A glutamate on an exposed helix, flanked by hydrophobic side chains, marks the binding site on this tetratricopeptide repeat protein from Lysinibacillus. The binder is a nanobody (VHH), numbered sequentially along its chain. All structures and binding outcomes here are computational estimates, and none has been measured.

Target sequence: MKNKAIDTMISGLKEPLTDLEKSSAFIYIGQLYVDLKEYNKASEYFHKGLKIVEHQEFYFSPNFSKIIKIFIKNEELEKATYWLENFKRRIPFDKKFSKTR

Starting nanobody: QVQLVESGGGVVQAGGSLRLSCAASGSTSGILEMAWYRQAPGNVRRLVAAITIGVPSINYEDSVRGRFTISRDNAENTVSLQMNSLKPEDTAIYYCNVKSLRRETLPVDGSWGQGTQVTVSS

In silico complex, binder last:
Amino acid sequence: MKNKAIDTMISGLKEPLTDLEKSSAFIYIGQLYVDLKEYNKASEYFHKGLKIVEHQEFYFSPNFSKIIKIFIKNEELEKATYWLENFKRRIPFDKKFSKTR
Amino acid sequence: QVQLVESGGGVVQAGGSLRLSCAASGSTSGILEMAWYRQAPGNVRRLVAAITIGVPSINYEDSVRGRFTISRDNAENTVSLQMNSLKPEDTAIYYCNVKSLRRETLPVDGSWGQGTQVTVSS
């Protein structure tokens, strides 16, 4: 079962990871759930990952636009708006955030 | 497992520059972070610079901030360390490290490169 790989990754989160490493792990897990077409779980992990580091500096990733699209696809427009506004506030740090739609 | 190959080390005068490169191959899915560590004689291996992958962030040891730049090639699992304004205190073996999300994800011998010597003479 493909979920066994995800279970293994979740158990790896018990290791001593920084907030940014934990966040990156949740983003990766969310992508795996997108591949399984489990969009509610994908959205849950994307949101949890970003929340861990919501007040920290980080650079733009093309994945952020994909994440926003998953929130919209899942009809979570408040969550999509929340993160789009968060990303817009980061433009002074990394102008590539202007690409997030 | 991930295989790591470092290159770019050498001998340089104080004030000079070097560029280190690390190529990751093999089982590269689930990489969370790529990093450079260094170990001077008689000291423990210490973080120099790291870049996270899923939520990209860059972290530098205070003594190298502003002088060293870590970067990742978008098309490859390659991380580079541009080292400028080198000082004798930067002399060390520099190691590439990858942290991955698998049950074997803790740093193990297979997650480290063999190291590349950097020597800065005054």
């Amino acid at each position: 079962m493909k979920n066994k790989a995800i279970d293994t990754m979740i158990s790896g989160l018990k290791e001593p990871l920084t907030d940014l490493e934990k966040s990156s792990a949740f983003i990766y897990i969310g992508q795996l759930y997108v591949d399984l077409k489990e969009y509610n779980k994908a959205s849950e992990y994307f949101h949890k990952g970003l929340k861990i580091v919501e007040h920290q500096e980080f650079y733009f990733s093309p994945n952020f636009s994909k994440i926003i699209k998953i929130f919209i696809k899942n009809e979570e427009l408040e969550k999509a708006t929340y993160w789009l506004e968060n990303f817009k506030r980061r433009i002074p740090f990394d102008k590539k955030f202007s690409k997030t739609r | 497992q991930v295989q790591l190959v470092e290159s770019g080390g050498g001998v340089v005068q104080a004030g000079g520059s070097l560029r280190l490169s690390c190529a990751a191959s093999g089982s590269t899915s689930g990489i969370l972070e790529m990093a450079w560590y260094r170990q001077a004689p008689g000291n423990v291996r210490r973080l120099v610079a790291a870049i996270t992958i899923g939520v990209p962030s860059i972290n530098y040891e205070d003594s190298v901030r502003g002088r060293f730049t870590i970067s990742r090639d978008n098309a490859e699992n390659t991380v580079s360390l541009q080292m400028n304004s080198l000082k004798p205190e930067d002399t060390a073996i520099y190691y590439c490290n990858v942290k991955s999300l698998r049950r074997e994800t803790l740093p193990v011998d297979g997650s480290w490169g063999q190291g590349t010597q950097v020597t800065v003479s005054s």

That glutamate, target Glu21, starts in a salt bridge with binder Lys99, close to binder Glu33. CDR1 lies against target Ser24 and Ala25, CDR2 reaches from Leu20 to the loop around Tyr59, and CDR3 extends toward Met9.

## Mutant 1: positions 30 and 99

With p.Gly30Ile/p.Lys99Tyr, predicted affinity decreases sharply from the starting design. Gly30 in CDR1 only grazes target Tyr28, whereas Lys99 in CDR3 pairs with target Glu21, a salt bridge tyrosine cannot form. The lost charge is a plausible cause, but the edits come together and the mutant has no reliable modelled pose.

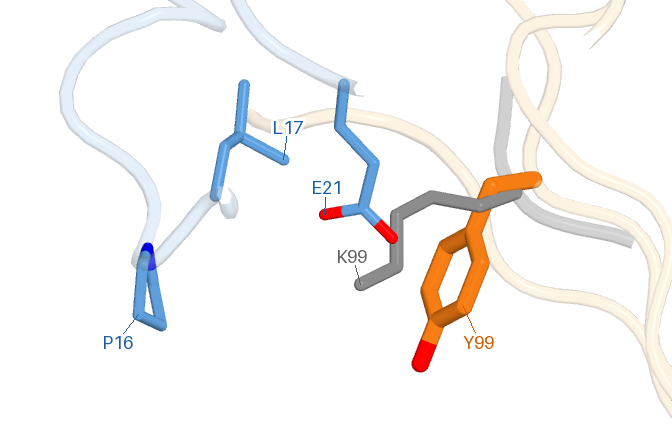
The p.Lys99Tyr edit is laid onto the earlier pose, with the old side chain gray, the new one orange, and target Pro16, Leu17 and Glu21 blue. In every panel, a dashed line is a polar contact in that particular model; the discussion ignores those that don't recur across predictions.

## Mutant 2: positions 32 and 58

The pair p.Leu32Pro/p.Ile58Val brings a large predicted loss. Leu32 in CDR1 normally rests on target Ser24 and Ala25, and Ile58 in CDR2 on target Tyr59. Both replacements are smaller, and proline may also distort CDR1, though the complex is too uncertain to show this.

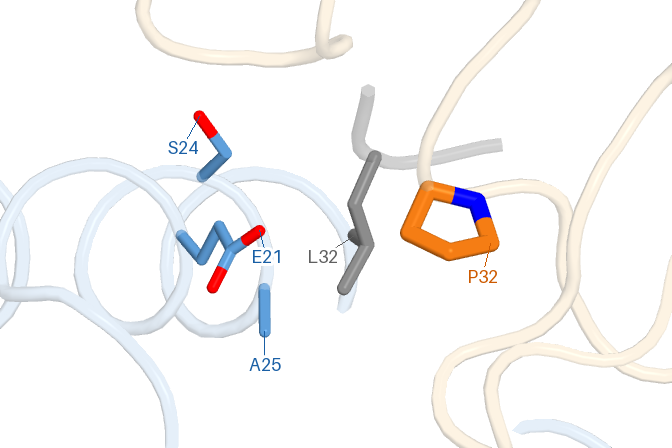
The p.Leu32Pro edit is shown with target Glu21, Ser24 and Ala25.

## Mutant 3: positions 54 and 101

The p.Gly54Asp/p.Leu101Tyr mutant is predicted to bind more weakly. Asp54 in CDR2 gains hydrogen bonds to target Gln31 and Asn63. In CDR3, however, Tyr101 keeps leucine's contacts with target Met9 and Ala25 while losing Tyr28 and Ile29, and binder Lys99 loses its packing against target Glu21. The rigid ring may fit this hydrophobic patch less well than leucine.

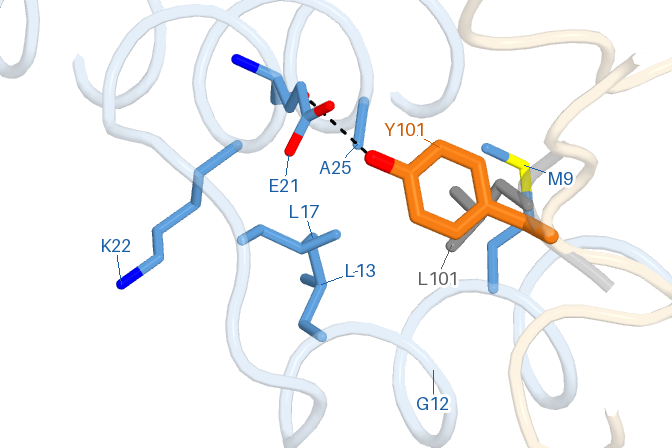
The p.Leu101Tyr edit appears among target Met9, Leu13, Glu21 and Ala25.

## Mutant 4: positions 54 and 106

Predicted affinity increases with p.Gly54Gln/p.Leu106Arg, and both edits carry forward. Where glycine offers only a backbone hydrogen bond to target Ser24, Gln54 lies against Ser24 and Ile27 and hydrogen-bonds to Asn63. Binder Val108 also gains contact with target Glu15. Position 106 in CDR3 has no stable contact before or after, so glutamine's added surface is the likelier, though unproven, contributor.

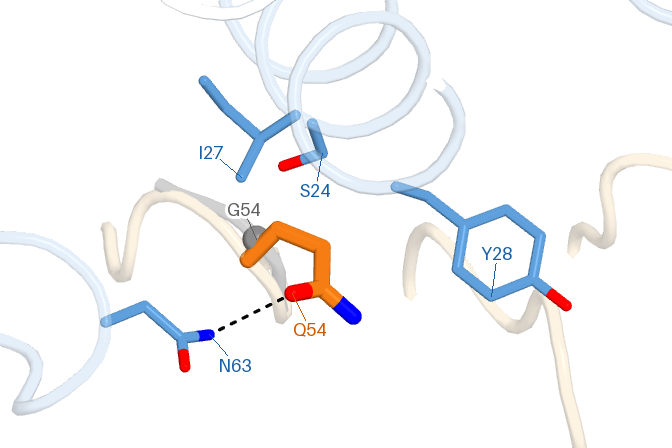
The p.Gly54Gln edit is drawn with target Ser24, Ile27, Tyr28 and Asn63.

## Mutant 5: positions 30 and 103

Against the best design so far, p.Gly30Thr/p.Arg103His gives a predicted loss. Gly30 now makes a backbone hydrogen bond to target Tyr28, which threonine trades for packing. His103 in CDR3 keeps arginine's contacts with target Ala5 and Met9 but is shorter and mostly uncharged. Either change could be responsible.

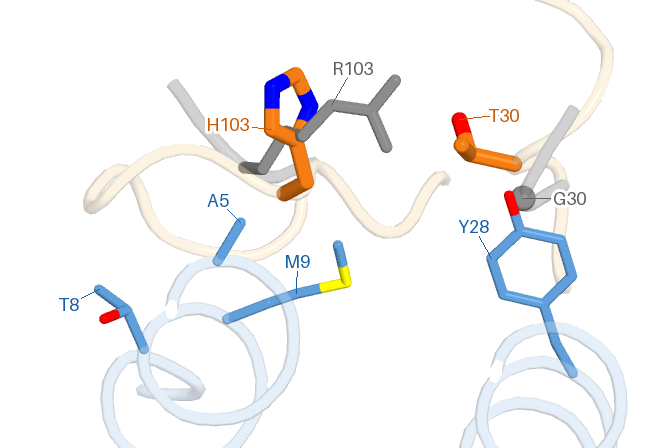
The p.Gly30Thr/p.Arg103His edits appear with target Ala5, Thr8, Met9 and Tyr28.

## Mutant 6: positions 30 and 99

With p.Gly30Ser/p.Lys99Glu, the nanobody is predicted to bind far more weakly and cannot be placed with confidence. Glu99 would turn the salt bridge to target Glu21 into repulsion, while Ser30 may disturb the backbone bond to target Tyr28. Both Lys99 replacements accompany large predicted losses, although each comes with a Gly30 edit.

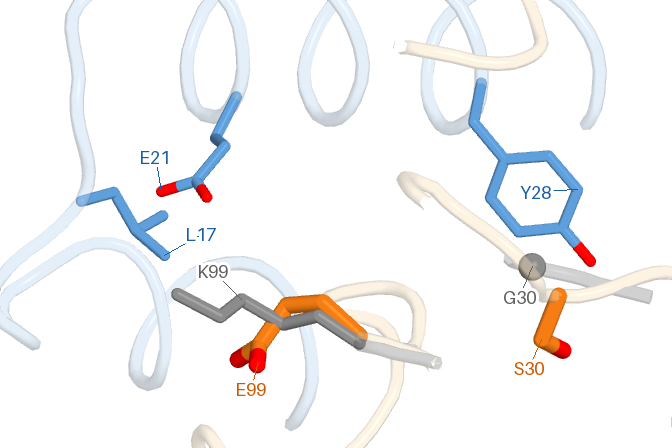
The p.Gly30Ser/p.Lys99Glu edits are overlaid on the earlier pose beside target Leu17, Glu21 and Tyr28.

## Mutant 7: position 32

On its own, p.Leu32Thr causes a large predicted loss. No dependable pose emerges, but the single edit isolates the importance of binder Leu32. Shorter, polar threonine probably cannot cover the helix surface left open by the small target residues Ser24 and Ala25.

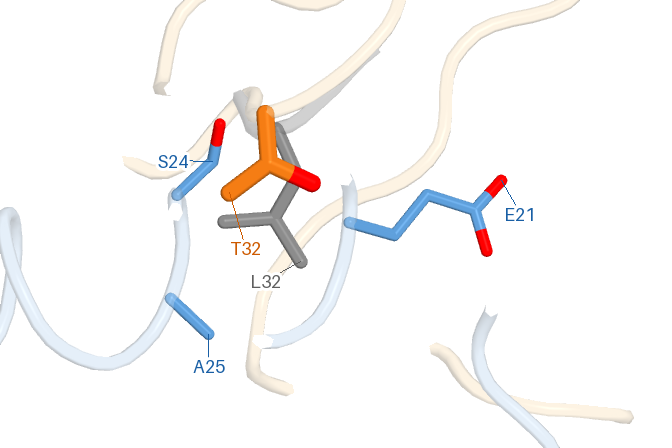
The p.Leu32Thr edit is laid onto the earlier pose near target Glu21, Ser24 and Ala25.

## Mutant 8: positions 52 and 53

For p.Thr52Phe/p.Ile53Leu in CDR2, predicted affinity decreases. Phe52 keeps contact with target Leu20 and adds Glu21, while Leu53 gives up a faint touch on target Ser24. Binder Val55 loses its backbone bond to Ser24 and its contact with target Phe64, and binder Val108 leaves target Glu15. The reshaped loop may push its neighbours out of position.

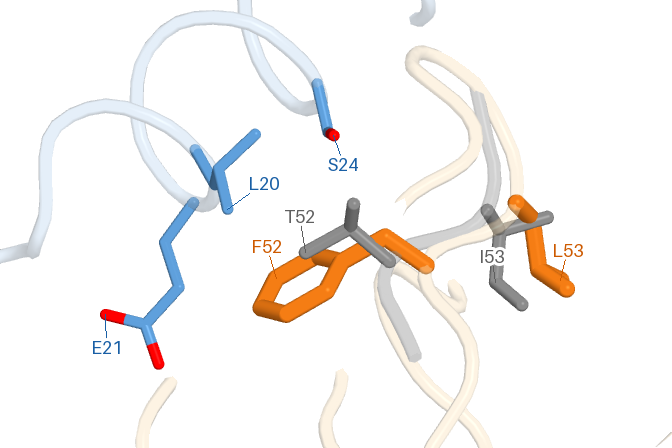
The p.Thr52Phe/p.Ile53Leu edits are shown with target Leu20, Glu21 and Ser24.

## Mutant 9: positions 55 and 108

A large predicted loss follows p.Val55Asn/p.Val108Trp. Val55 in CDR2 ordinarily nestles against target Ser23, Phe58 and Phe64, and Val108 in CDR3 against target Gly12, Glu15 and Leu17. A polar amide may suit the aromatic pocket poorly, and tryptophan may be too bulky, but there is no trustworthy pose to check.

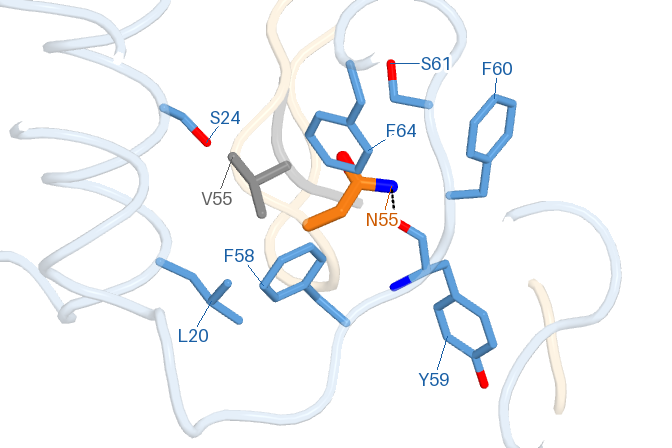
The p.Val55Asn edit appears with target Ser24, Phe58, Tyr59 and Phe64.

## Mutant 10: positions 29 and 32

The CDR1 pair p.Ser29Asn/p.Leu32Asp makes predicted affinity decrease steeply, leaving the binding mode unresolved. Ser29 only brushes target Tyr28, whereas Asp32 would put a charge where leucine covers target Ser24 and Ala25. This agrees with the proline and threonine mutants in suggesting that position 32 needs leucine's hydrophobic reach.

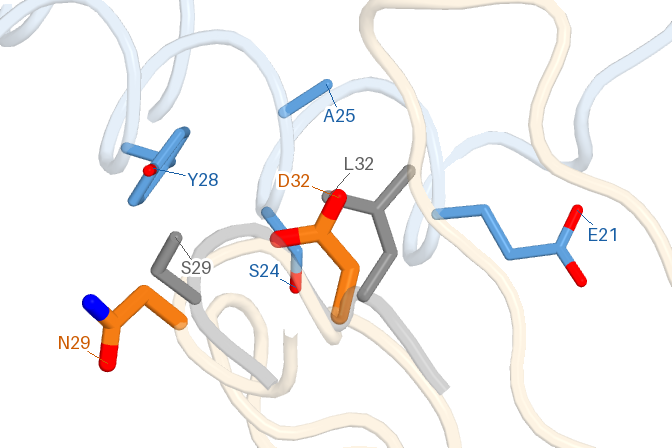
The p.Ser29Asn/p.Leu32Asp edits are overlaid on the earlier pose with target Glu21, Ser24, Ala25 and Tyr28.

## Mutant 11: position 57

The p.Ser57Gly mutant is predicted to bind more tightly and becomes the best design so far. This CDR2 position loses most of its contact with target Leu20, while binder Thr52 gains contact with target Glu21. Glycine's small size and flexibility may let the loop settle more favorably.

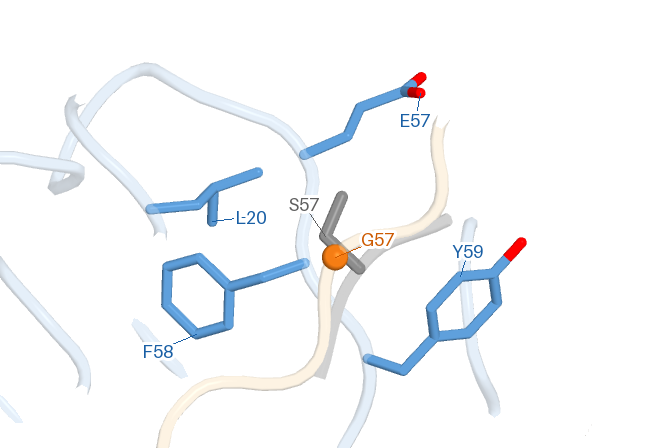
The p.Ser57Gly edit is drawn with target Leu20, Glu57, Phe58 and Tyr59.

## Mutant 12: positions 30 and 55

Combining p.Gly30Val/p.Val55Met yields a predicted loss. Met55 keeps valine's contacts and reaches further, to target Ile27 and Val53. However, Val30 loses the backbone bond to target Tyr28, and binder Gln54 loses the hydrogen bonds it now makes to target Gln31 and Asn63. The extra packing does not rescue the pair, and neither edit can be singled out.

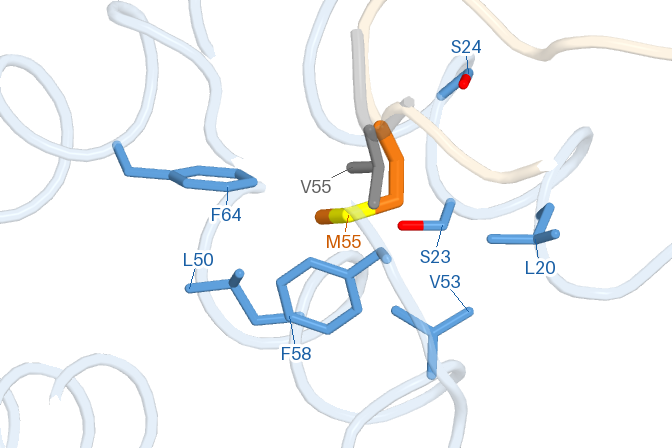
The p.Val55Met edit appears among target Ser23, Ser24, Val53, Phe58 and Phe64.

## Mutant 13: position 54

Predicted affinity decreases with p.Gln54Ser alone. Serine still meets target Ser24 and Ile27 but loses the Tyr28 contact, the backbone bond to Ser24 and the hydrogen bonds to Gln31 and Asn63. Glutamine's length seems useful here, and a new salt bridge from binder Arg106 to target Glu15 does not compensate.

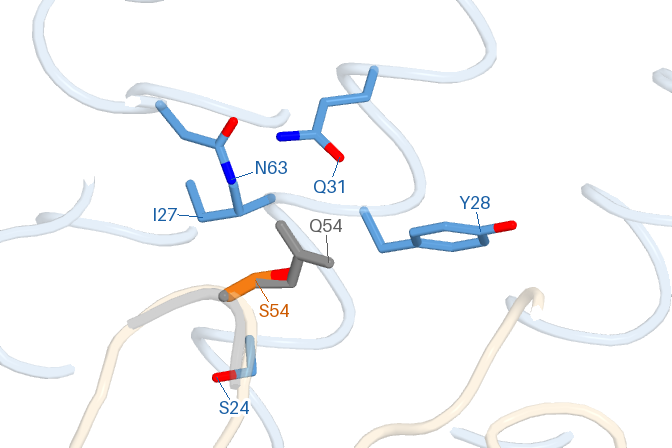
The p.Gln54Ser edit is shown with target Ser24, Ile27, Tyr28, Gln31 and Asn63.

## Mutant 14: position 102

With p.Arg102Tyr, predicted affinity is essentially unchanged, and the edit is not kept. Arg102 in CDR3 skims target Thr8 and Met9, and tyrosine sits more fully against Met9. This suggests a peripheral position where extra packing adds little.

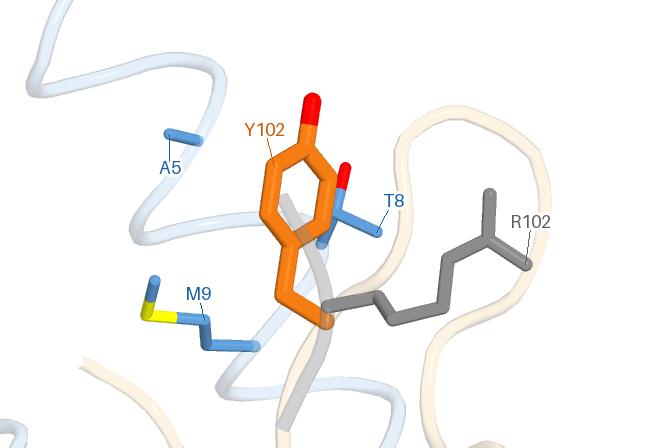
The p.Arg102Tyr edit is drawn beside target Ala5, Thr8 and Met9.

## Mutant 15: positions 29 and 56

The p.Ser29Asn/p.Pro56Lys mutant is predicted to bind more weakly. Asn29, like serine, hardly reaches target Tyr28. Lys56 in CDR2 preserves the backbone-to-backbone hydrogen bond with target Tyr59 but loses Ser61, and binder Val55 slips off target Phe64. Proline's rigidity may help hold its neighbour in the aromatic pocket.

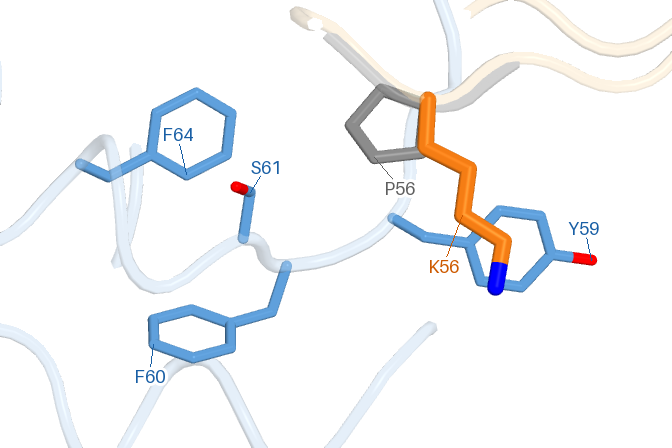
The p.Pro56Lys edit appears with target Tyr59, Phe60, Ser61 and Phe64.

## Mutant 16: positions 30 and 58

Introducing p.Gly30Tyr/p.Ile58Tyr results in a predicted loss. Tyr30 lies against target Met9 and Tyr28 without glycine's backbone bond, while Tyr58 keeps isoleucine's contact with target Tyr59. Every Gly30 replacement accompanies a predicted loss, perhaps because CDR1 needs glycine's backbone freedom, but none is tested alone.

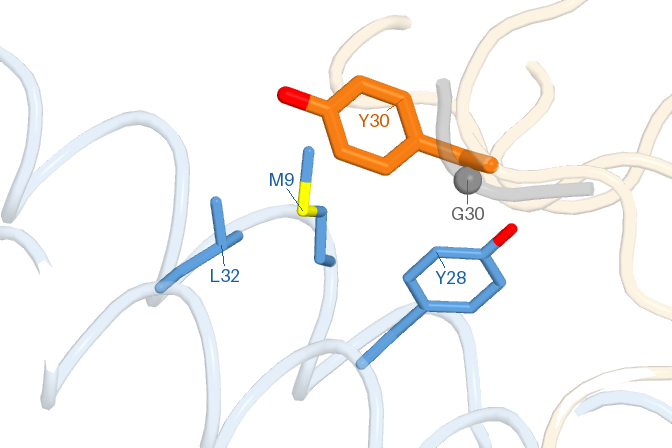
The p.Gly30Tyr edit is shown with the target's Met9, Tyr28 and Leu32.

## Mutant 17: positions 33 and 107

The pair p.Glu33Arg/p.Pro107Lys delivers a predicted gain, and both edits are kept. Arg33 in CDR1 replaces a like-charge encounter with target Glu21 by a salt bridge, and Lys107 in CDR3 meets target Glu15 more fully than proline. Better charge matching is a likely explanation, though the edits are not separated. Binder Ser29 takes over from Gly30 in hydrogen-bonding to target Tyr28, and binder Gln54 loses its bonds to target Gln31 and Asn63, so those earlier bonds appear dispensable.

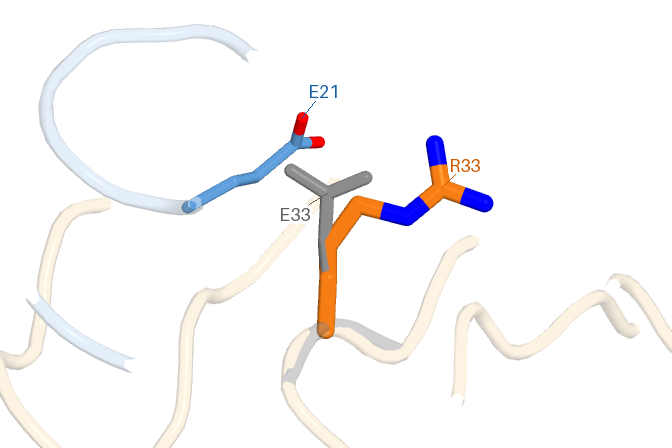
The p.Glu33Arg edit is drawn with target Glu21.

## Mutant 18: positions 101 and 103

With p.Leu101Asn/p.Arg103Lys, predicted affinity decreases from the best design so far. Asn101 hydrogen-bonds to the backbone of target Met9 but gives up leucine's current contacts with Leu13 and Ile29, and Lys103 loses target Ala5. Reduced hydrophobic coverage probably outweighs both the new bond and the return of binder Gln54's bonds to target Gln31 and Asn63.

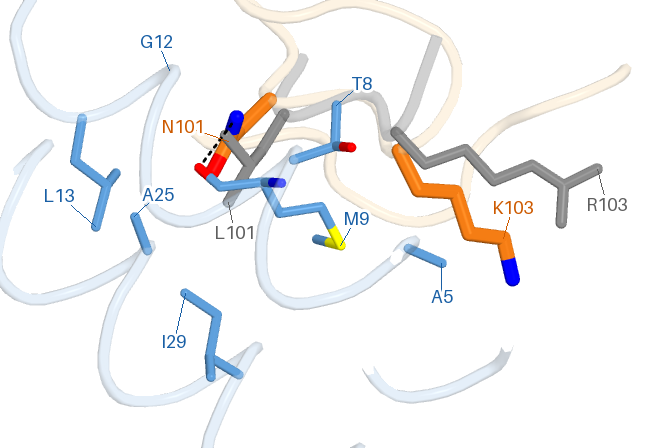
The p.Leu101Asn/p.Arg103Lys edits appear with target Ala5, Met9, Leu13, Ala25 and Ile29.

## What the target wants

The best design overall is mutant 17, which carries p.Glu33Arg/p.Gly54Gln/p.Ser57Gly/p.Leu106Arg/p.Pro107Lys. It has a confidently modelled interface and is predicted to bind far more tightly than the start.

Final nanobody: QVQLVESGGGVVQAGGSLRLSCAASGSTSGILRMAWYRQAPGNVRRLVAAITIQVPGINYEDSVRGRFTISRDNAENTVSLQMNSLKPEDTAIYYCNVKSLRRETRKVDGSWGQGTQVTVSS

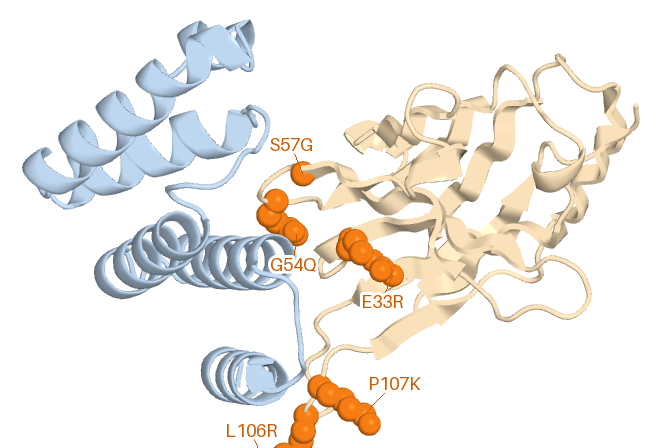
The whole final complex shows the target in pale blue and the binder in pale orange, with side chains that differ from the start as orange spheres.

The predictions favor positive binder side chains facing the target's glutamates: Arg33 and Lys99 at Glu21, and Lys107 at Glu15. They also favor aliphatic side chains on the surrounding surface, with binder Leu32 over target Ser24 and Ala25, Val55 against target Phe58 and Phe64, and Leu101 on target Met9, Leu13 and Ile29. CDR2 does best with the long polar Gln54 along the target helix, Pro56 against target Tyr59, and glycine at 57.

The clearest thing to avoid is a short or polar replacement for binder Leu32. Paired edits also argue against removing the charge at 99, adding a side chain at 30, placing polar groups at 55 or 101, and putting aromatic bulk at 52, 101 or 108. Added contacts generally bring no predicted gain when the existing hydrophobic packing is disturbed.